User: What chemical problem does a binder face on a mostly helical patch rich in lysine and arginine? My target is a DUF3791 domain-containing protein from Bacteroidota.

Target: METNTLEKETRNKLRFATFIIPKFADAYKMDRQEAYRYLKKYGGLDYLYECWWALHTDNPFWAIRDIYKVCRNNGGLR

Starting antibody Fv: VH: QVQLVQSGAEVKKPGSSVKVSCKASGGNFSDHPIHWVRQAPGQGLEWIGRIVPDNGNTNYNQKFKGRATITADKSTSTAYMELSSLRSEDTAVYYCAREGGGDVPTLAYWGQGTLVTVSS VL: QIQLTQSPSSLSASVGDRVTITCSASSSVDDIYWYQQKPGKAPKAWIYYTSNLVSGVPSRFSGSGSGTDYTLTISSLQPEDFATYYCQQMDYLRWTFGGGTKVEIK

A model of the two together, with the target as the first chain:
């Protein structure tokens, strides 16, 4: 039965975040804690969680760039 | 040196509006969010909202949404906060503050404050 | 939505005392930021990312904590440290300040 559909979705969001954050850090030359704080502060983390299904593709570069644009539009200067 | 200089004190009647200015110098105005924070006499700090001057994006404390309007003029490096439908509880010192970016990732630069008094 | 509760609201202390101020969040936060404010003056950024001192802040100040419970500690209080201290958090674009803790001369 699918009694745990919400738990599976949450697990998948966390797996996606764990995959993306290190790649975001590498792409924009941050350490991982720095990248997490940047994403949290400028709405990239919320965007990642809200839109993970649409960002979850074979090409993580697209997701990383899209997340950066969200942060940049919220005043995240890098 | 980044400096934020605010407009002078104002006395207003209930129901009117006030527009406070915040002129920035010594930095890149367009790239850093400008925040507005107020402090009623003897009280703590209260966040009103922020603007990204480069693109005009704003976010507001829900308490002030509908009454507060934050704008920025890149040509004069000046941010504005307008508060409408004033009440006596809006009497406060209003501060503008700029984020420090990566160097100080919180409100690093503050204006001197503008006292707005709302009285009948 | 996150409420920050500072304790105590005020305290009296002597020069040389160890002072601890607490900031409790209504739900878990990643980091707390601290500001110092003296009467008639704008606040000053003091501690960022929970434990990092802003440049120029004396080393007698420290910050710590995680989850819902955070502290600012002054190891040996000096005359210039008498002020009000505010904690602050940011959940994306929802900024919240604590009510403040006033540190007074005993």
């Amino acid at each position: 039965m699918e009694t745990n559909t919400l738990e599976k979705e949450t697990r998948n969001k966390l797996r996606f975040a764990t995959f993306i954050i290190p790649k975001f850090a590498d792409a924009y030359k941050m350490d991982r804690q720095e990248a997490y704080r940047y994403l949290k502060k400028y709405g990239g983390l919320d965007y990642l969680y809200e839109c993970w299904w649409a960002l979850h593709t074979d090409n993580p570069f697209w997701a990383i760039r899209d997340i950066y644009k969200v942060c940049r539009n919220n005043g995240g200067l890098r | 040196q980044v400096q934020l200089v605010q407009s002078g004190a104002e006395v207003k009647k209930p129901g009117s509006s006030v527009k406070v200015s915040c002129k920035a110098s010594g930095g890149n105005f367009s790239d850093h969010p400008i925040h507005w924070v107020r402090q009623a006499p003897g009280q703590g700090l209260e966040w009103i909202g922020r603007i990204v001057p480069d693109n005009g994006n704003t976010n507001y404390n829900q308490k002030f949404k509908g009454r507060a309007t934050i704008t920025a003029d890149k040509s004069t490096s000046t941010a504005y906060m307008e508060l409408s439908s004033l009440r006596s509880e809006d009497t406060a010192v209003y501060y503008c503050a700029r984020e420090g970016g990566g160097d100080v990732p919180t409100l690093a630069y503050w204006g001197q404050g503008t006292l707005v008094t709302v009285s009948s | 939505q996150i409420q920050l509760t500072q304790s105590p609201s005020s305290l009296s202390a002597s020069v040389g005392d160890r002072v601890t101020i607490t900031c409790s969040a209504s739900s878990s936060v990643d980091d707390i930021y601290w500001y110092q404010q003296k009467p008639g003056k704008a606040p000053k950024a003091w501690i960022y990312y929970t434990s990092n001192l802003v440049s120029g802040v004396p080393s007698r100040f420290s910050g710590s904590g995680s989850g819902t419970d955070y502290t600012l500690t002054i190891s040996s209080l000096q005359p210039e440290d008498f002020a009000t201290y505010y904690c602050q958090q940011m959940d994306y674009l929802r900024w919240t300040f604590g009510g403040g803790t006033k540190v007074e001369i005993k």

Advisor: It must accommodate positive charges on long, flexible side chains, alongside tyrosines, asparagines and exposed backbone. The structures and binding outcomes here are all computed, not measured. Numbering is sequential along each chain; antibody residues are marked heavy or light, and unmarked residues are the target's.

User: Up, down or flat: how does the mutant with heavy P33→I and light D91→E affect binding?

Advisor: Down, by prediction. Heavy P33 rests against G75, and light D91 forms a salt bridge with K40 near the like-charged D46. The mutant cannot be placed reliably, and neither replacement can be blamed alone.

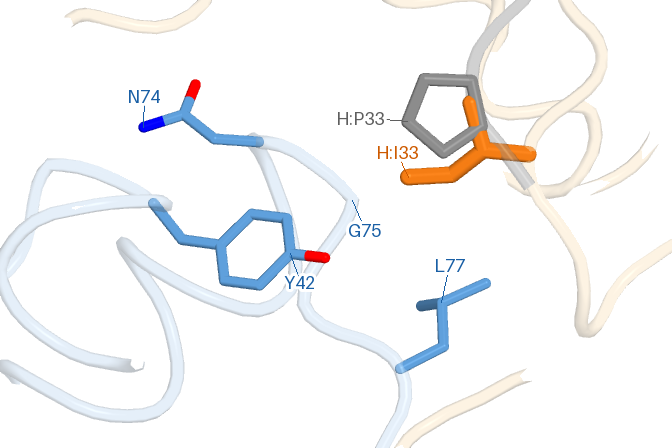
Heavy P33→I near G75 and L77, with the old side chain gray, the new orange and target residues blue. In every panel, a dashed line is a polar contact in that particular model; some don't hold up in repeat predictions, and the text doesn't count them.

User: In what direction, if any, would heavy R50→Y, light D30→Q and light D31→Y move binding?

Advisor: Sharply downward, as modelled. Heavy R50 hydrogen-bonds to the N74 backbone, light D30 engages Y36 and K40, and light D31 pairs with R37. No dependable arrangement emerges for the mutant, but removing two acids from a basic surface plausibly contributes.

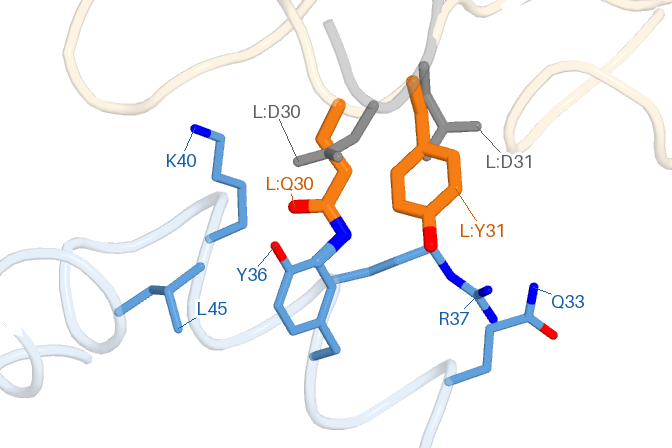
Light D30→Q and D31→Y beside target Y36, R37 and K40.

User: Is heavy R50→Q with light Y92→S harmful or helpful to the complex?

Advisor: Helpful, in the prediction, so this becomes the parent sequence. Glutamine keeps the hydrogen bond to the N74 backbone. Light Y92 lies against Y42, G43 and N74, whereas serine hydrogen-bonds to D46 and, backbone to backbone, to K40. Light L93 gains a backbone bond to K41, and heavy N57 a bond to N74. The smaller residue may let the light loop settle closer, though the replacements are not separated.

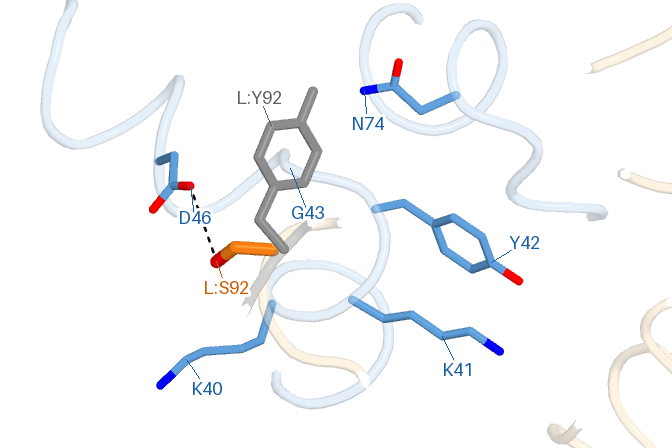
Light Y92→S among target K40, Y42, D46 and N74.

User: How does heavy P105→I compare with that parent sequence in affinity?

Advisor: It is predicted to fall short. Both side chains only graze K41. Heavy D31 gains contact with L77, but light L93 loses its backbone bond to K41. Proline may matter for the shape of CDR-H3.

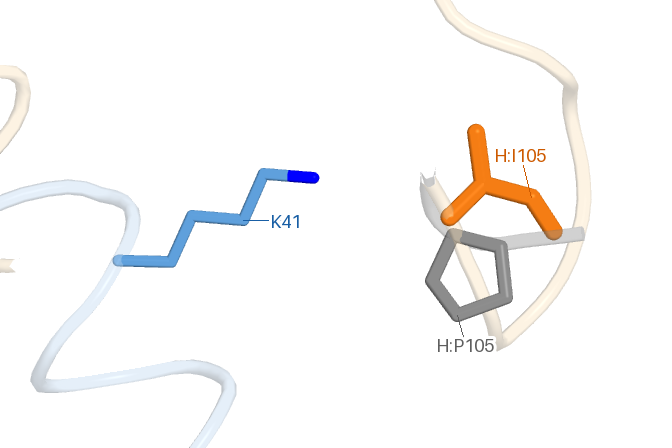
Heavy P105→I beside target K41.

User: Does light M90→E send binding up or down, or leave it flat?

Advisor: Down, as computed. Glutamate lies against K41 as methionine does and adds a salt bridge. Heavy P105 gains a backbone bond to K41, while heavy N57 loses its bond to N74. Heavy E99 already pairs with this lysine, so another acid may not repay the cost of shedding water.

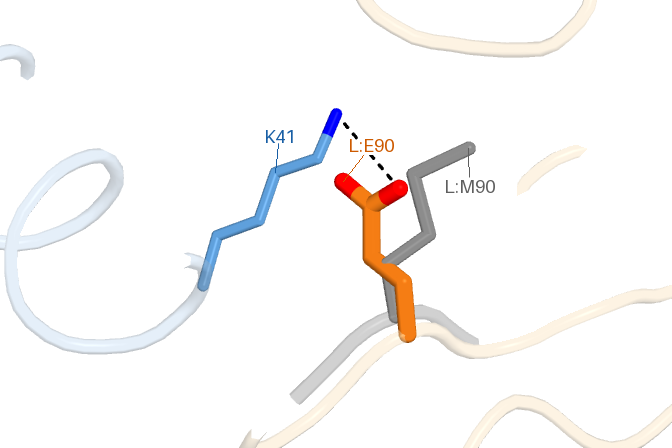
Light M90→E beside target K41.

User: Which way, if any, would heavy E99→D move binding?

Advisor: Steeply downward, by prediction. Glutamate forms a salt bridge with K41 and a hydrogen bond with Y42; the mutant's placement is uncertain. Aspartate keeps the charge but is one carbon shorter, suggesting that reach matters.

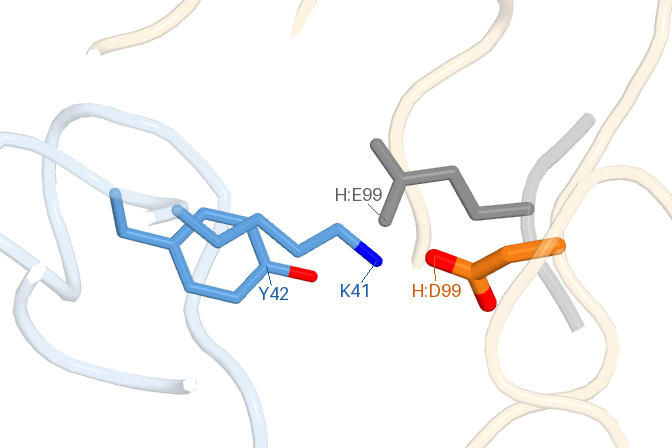
Heavy E99→D near target K41 and Y42.

User: Is light Y49→W with light M90→E harmful or helpful?

Advisor: Very harmful, as modelled. The original residues lean on R37 and K41 respectively, and the new contacts cannot be assigned. The drop exceeds that for glutamate alone, so the bulkier tryptophan probably adds a penalty here.

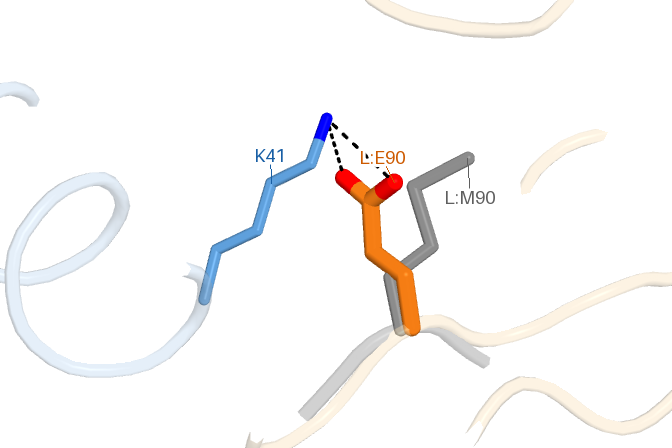
Light M90→E with target K41.

User: How does light M90→Y compare with the parent sequence?

Advisor: It matches closely in predicted affinity, and methionine stays. Tyrosine also lies against K41, and heavy D31 picks up contact with L77. Either uncharged side chain seems able to cover the lysine's hydrocarbon stem.

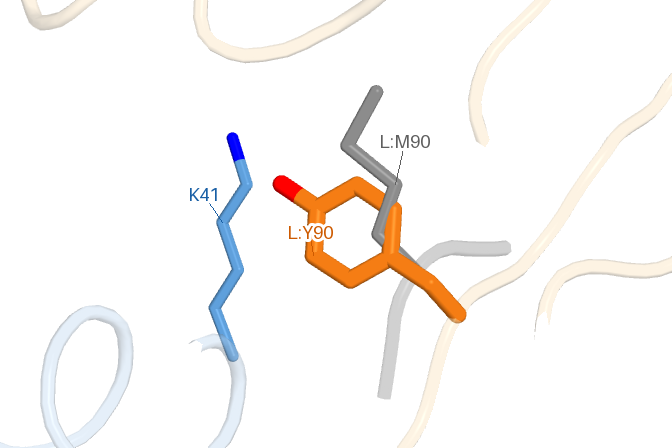
Light M90→Y beside target K41.

User: Up, down or flat for heavy P33→I, heavy Q50→R and heavy V104→I together?

Advisor: Up, by prediction, making this the parent sequence. Heavy I33 still touches G75, and the restored heavy R50 bonds to the N74 backbone. Heavy V104 has no lasting contact, but isoleucine there bonds to K41 through its backbone. Neighboring heavy D103 does likewise, and also packs against and hydrogen-bonds to Y42.

In exchange, hydrogen bonds disappear from heavy E99 to Y42, heavy N57 to N74 and light S92 to K40. A repositioned CDR-H3 may explain the gain, but no single replacement can take credit.

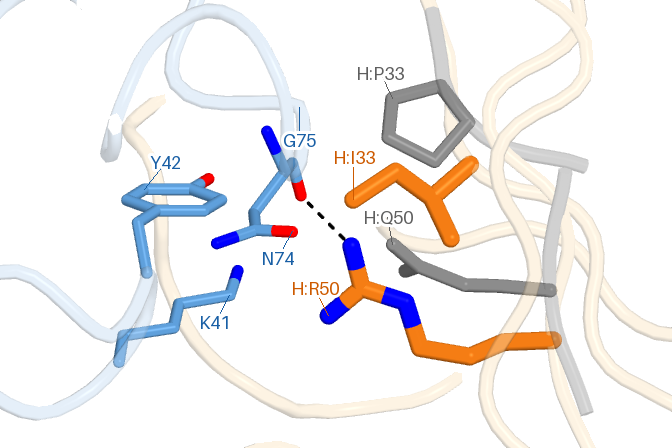
Heavy P33→I and Q50→R near target Y42, N74 and G75.

User: In what direction would heavy S30→N with light M90→E move binding?

Advisor: Far downward, as computed. Heavy S30 brushes L77, while asparagine makes no consistent contact. Light E90 adds a salt bridge to K41 and heavy P105 a backbone bond, but heavy D103 loses its contacts with K41 and Y42. The added acid may compete with it around the lysine.

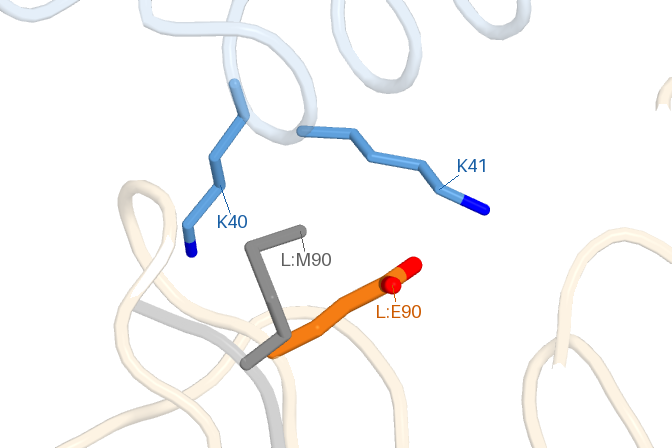
Light M90→E near target K40 and K41.

User: On this parent sequence, is light Y49→W with light M90→E harmful or helpful?

Advisor: Strongly harmful, in the prediction. Tryptophan preserves the packing against R37, and glutamate pairs with K41, yet heavy D103 again lets go of K41 and Y42. That recurring loss points toward the shared glutamate.

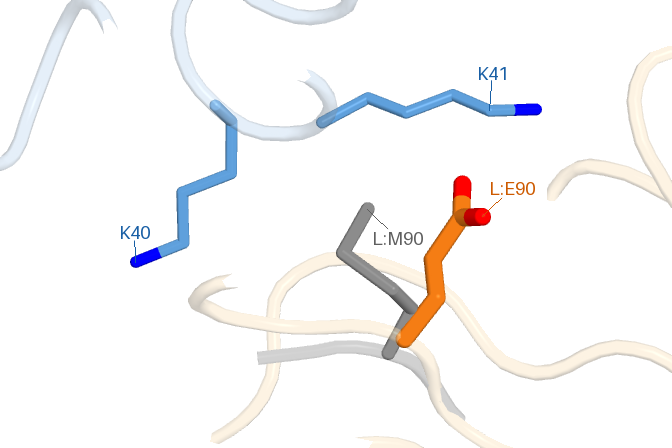
Light M90→E alongside target K40 and K41.

User: How does heavy P105→I compare with the current parent sequence?

Advisor: Its expected affinity falls far short. Proline now sits against K41, and the mutant has no trustworthy binding position. A branched side chain lacking proline's backbone restraint may disturb the loop around the lysine.

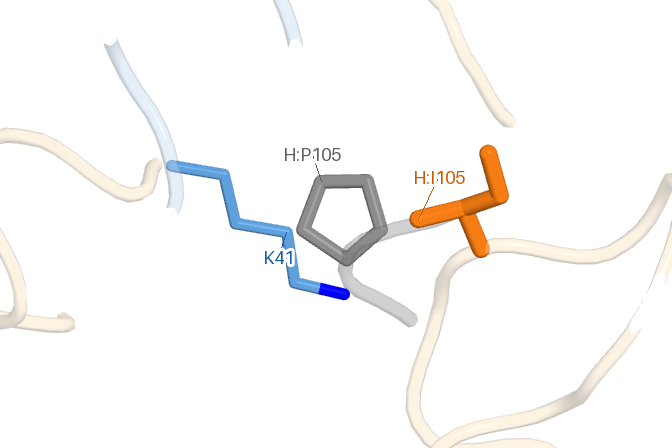
Heavy P105→I near target K41, overlaid on the parent sequence's pose.

User: Up, down or flat for heavy E99→D with heavy P105→A?

Advisor: Far down, as modelled. Both original residues engage K41, one by charge and one by packing. The mutant's contacts are unresolved, and since aspartate alone is damaging in the earlier parent sequence, alanine's share is unclear.

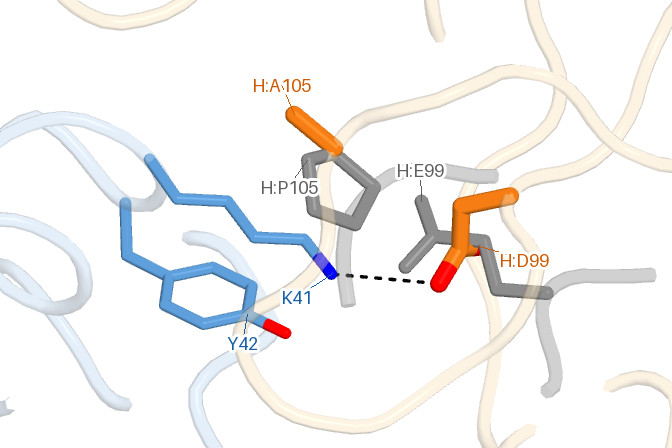
Heavy E99→D and P105→A near target K41 and Y42.

User: Which way would heavy P105→A with light Y49→W move binding?

Advisor: Sharply downward, by prediction. These alter residues lying against K41 and R37, and no convincing complex results. A looser loop, a larger ring or both could be responsible.

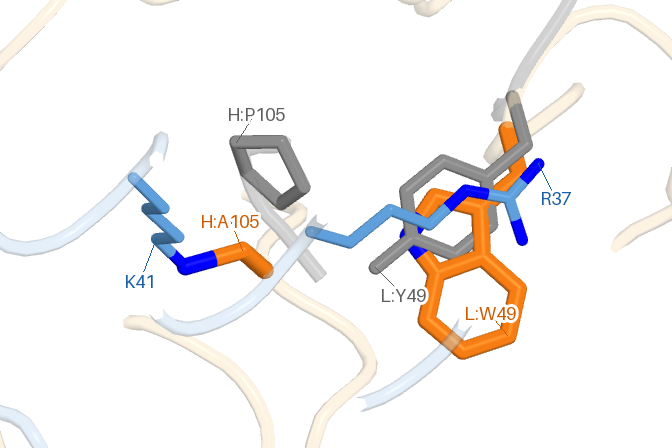
Heavy P105→A and light Y49→W with target R37 and K41.

User: Is light M90→E alone harmful or helpful in this parent sequence?

Advisor: Very harmful, as computed. Glutamate retains methionine's contact with K41 but forms no salt bridge. Heavy P105 gains its backbone bond to K41 as heavy D103 loses hold of K41 and Y42, so this replacement suffices for that modelled rearrangement.

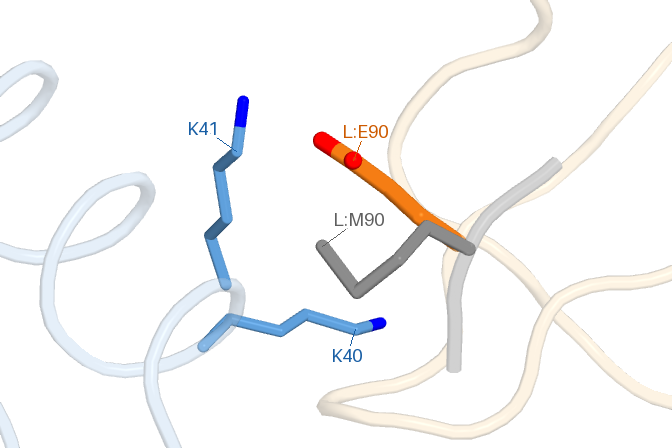
Light M90→E next to target K40 and K41.

User: How does heavy T106→L compare with the parent sequence?

Advisor: It is predicted to outperform it and is carried forward. Neither residue contacts the target consistently. Heavy D103 loses its backbone bond to K41 and light L93 its contact with G43, so the contacts do not explain the gain. Leucine might support the loop from within the antibody.

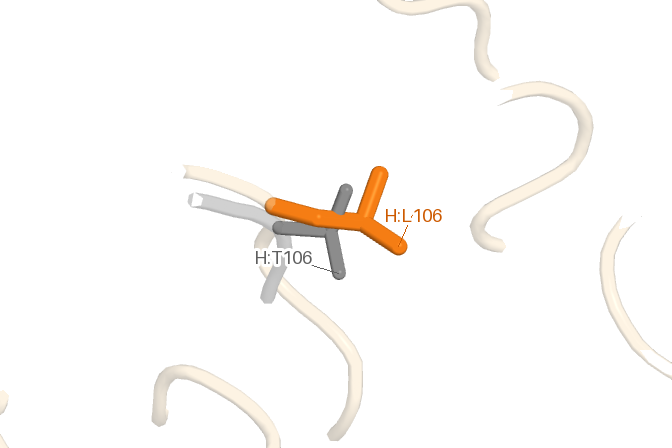
Heavy T106→L, with no target residue close enough to draw.

User: Up, down or flat for heavy D103→W, light Y49→R and light S92→D?

Advisor: Far down, by prediction. Heavy D103 touches Y38, hydrogen-bonds to Y42 and pairs with R78, a salt bridge tryptophan cannot make. Light R49 would face the positive R37, and light D92 would put an acid where serine bonds to D46. All are plausible penalties, but the mutant's geometry is too uncertain to apportion them.

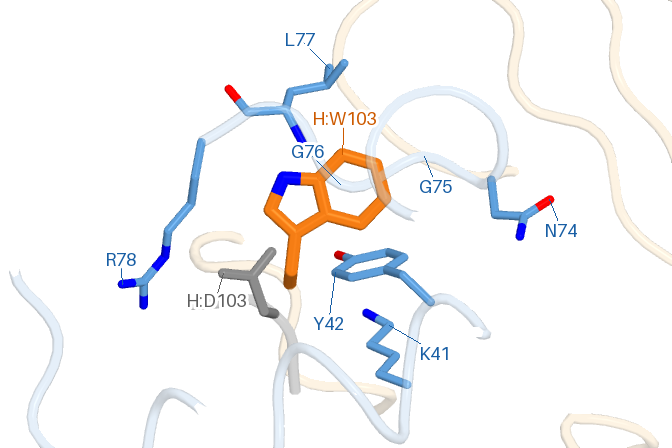
Heavy D103→W near target K41, Y42 and R78, overlaid on the parent sequence's pose.

User: Which design is best overall, and what does this target want?

Advisor: The best carries heavy P33→I, V104→I and T106→L, plus light Y92→S, with heavy R50 restored. Its predicted binding is far better than the starting design's, and its interface is modelled with confidence.

Final Fv: VH: QVQLVQSGAEVKKPGSSVKVSCKASGGNFSDHIIHWVRQAPGQGLEWIGRIVPDNGNTNYNQKFKGRATITADKSTSTAYMELSSLRSEDTAVYYCAREGGGDIPLLAYWGQGTLVTVSS VL: QIQLTQSPSSLSASVGDRVTITCSASSSVDDIYWYQQKPGKAPKAWIYYTSNLVSGVPSRFSGSGSGTDYTLTISSLQPEDFATYYCQQMDSLRWTFGGGTKVEIK

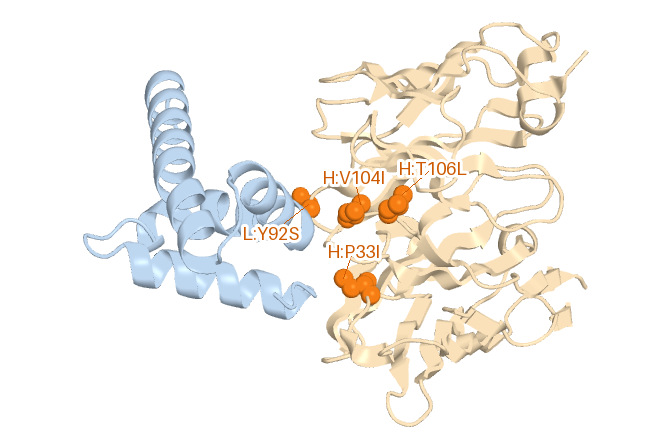
The final complex, with the target pale blue, the antibody pale orange and side chains differing from the start as orange spheres.

The predictions favor surrounding K41 with a long acid at heavy 99, proline at heavy 105, the backbone of heavy I104, and uncharged methionine or tyrosine at light 90. Aspartates meet the other positive charges: light D31 with R37, light D91 with K40, and heavy D103 with R78 while also bonding to Y42.

The favored design also places a small hydroxyl at light 92 beside D46, tyrosine at light 49 against R37, and leucine at heavy 106 away from direct contact. Heavy R50, N55 and N57 supply hydrogen bonds to the target backbone at N73 and N74, while nonpolar heavy I33 and V52 cover target G75.

The predictions disfavor shortening heavy E99, replacing heavy P105 or adding an acid at light 90, even when it makes a salt bridge. On weaker evidence from combined replacements, they also disfavor tryptophan at light 49, removing the paired aspartates and bringing like charges together.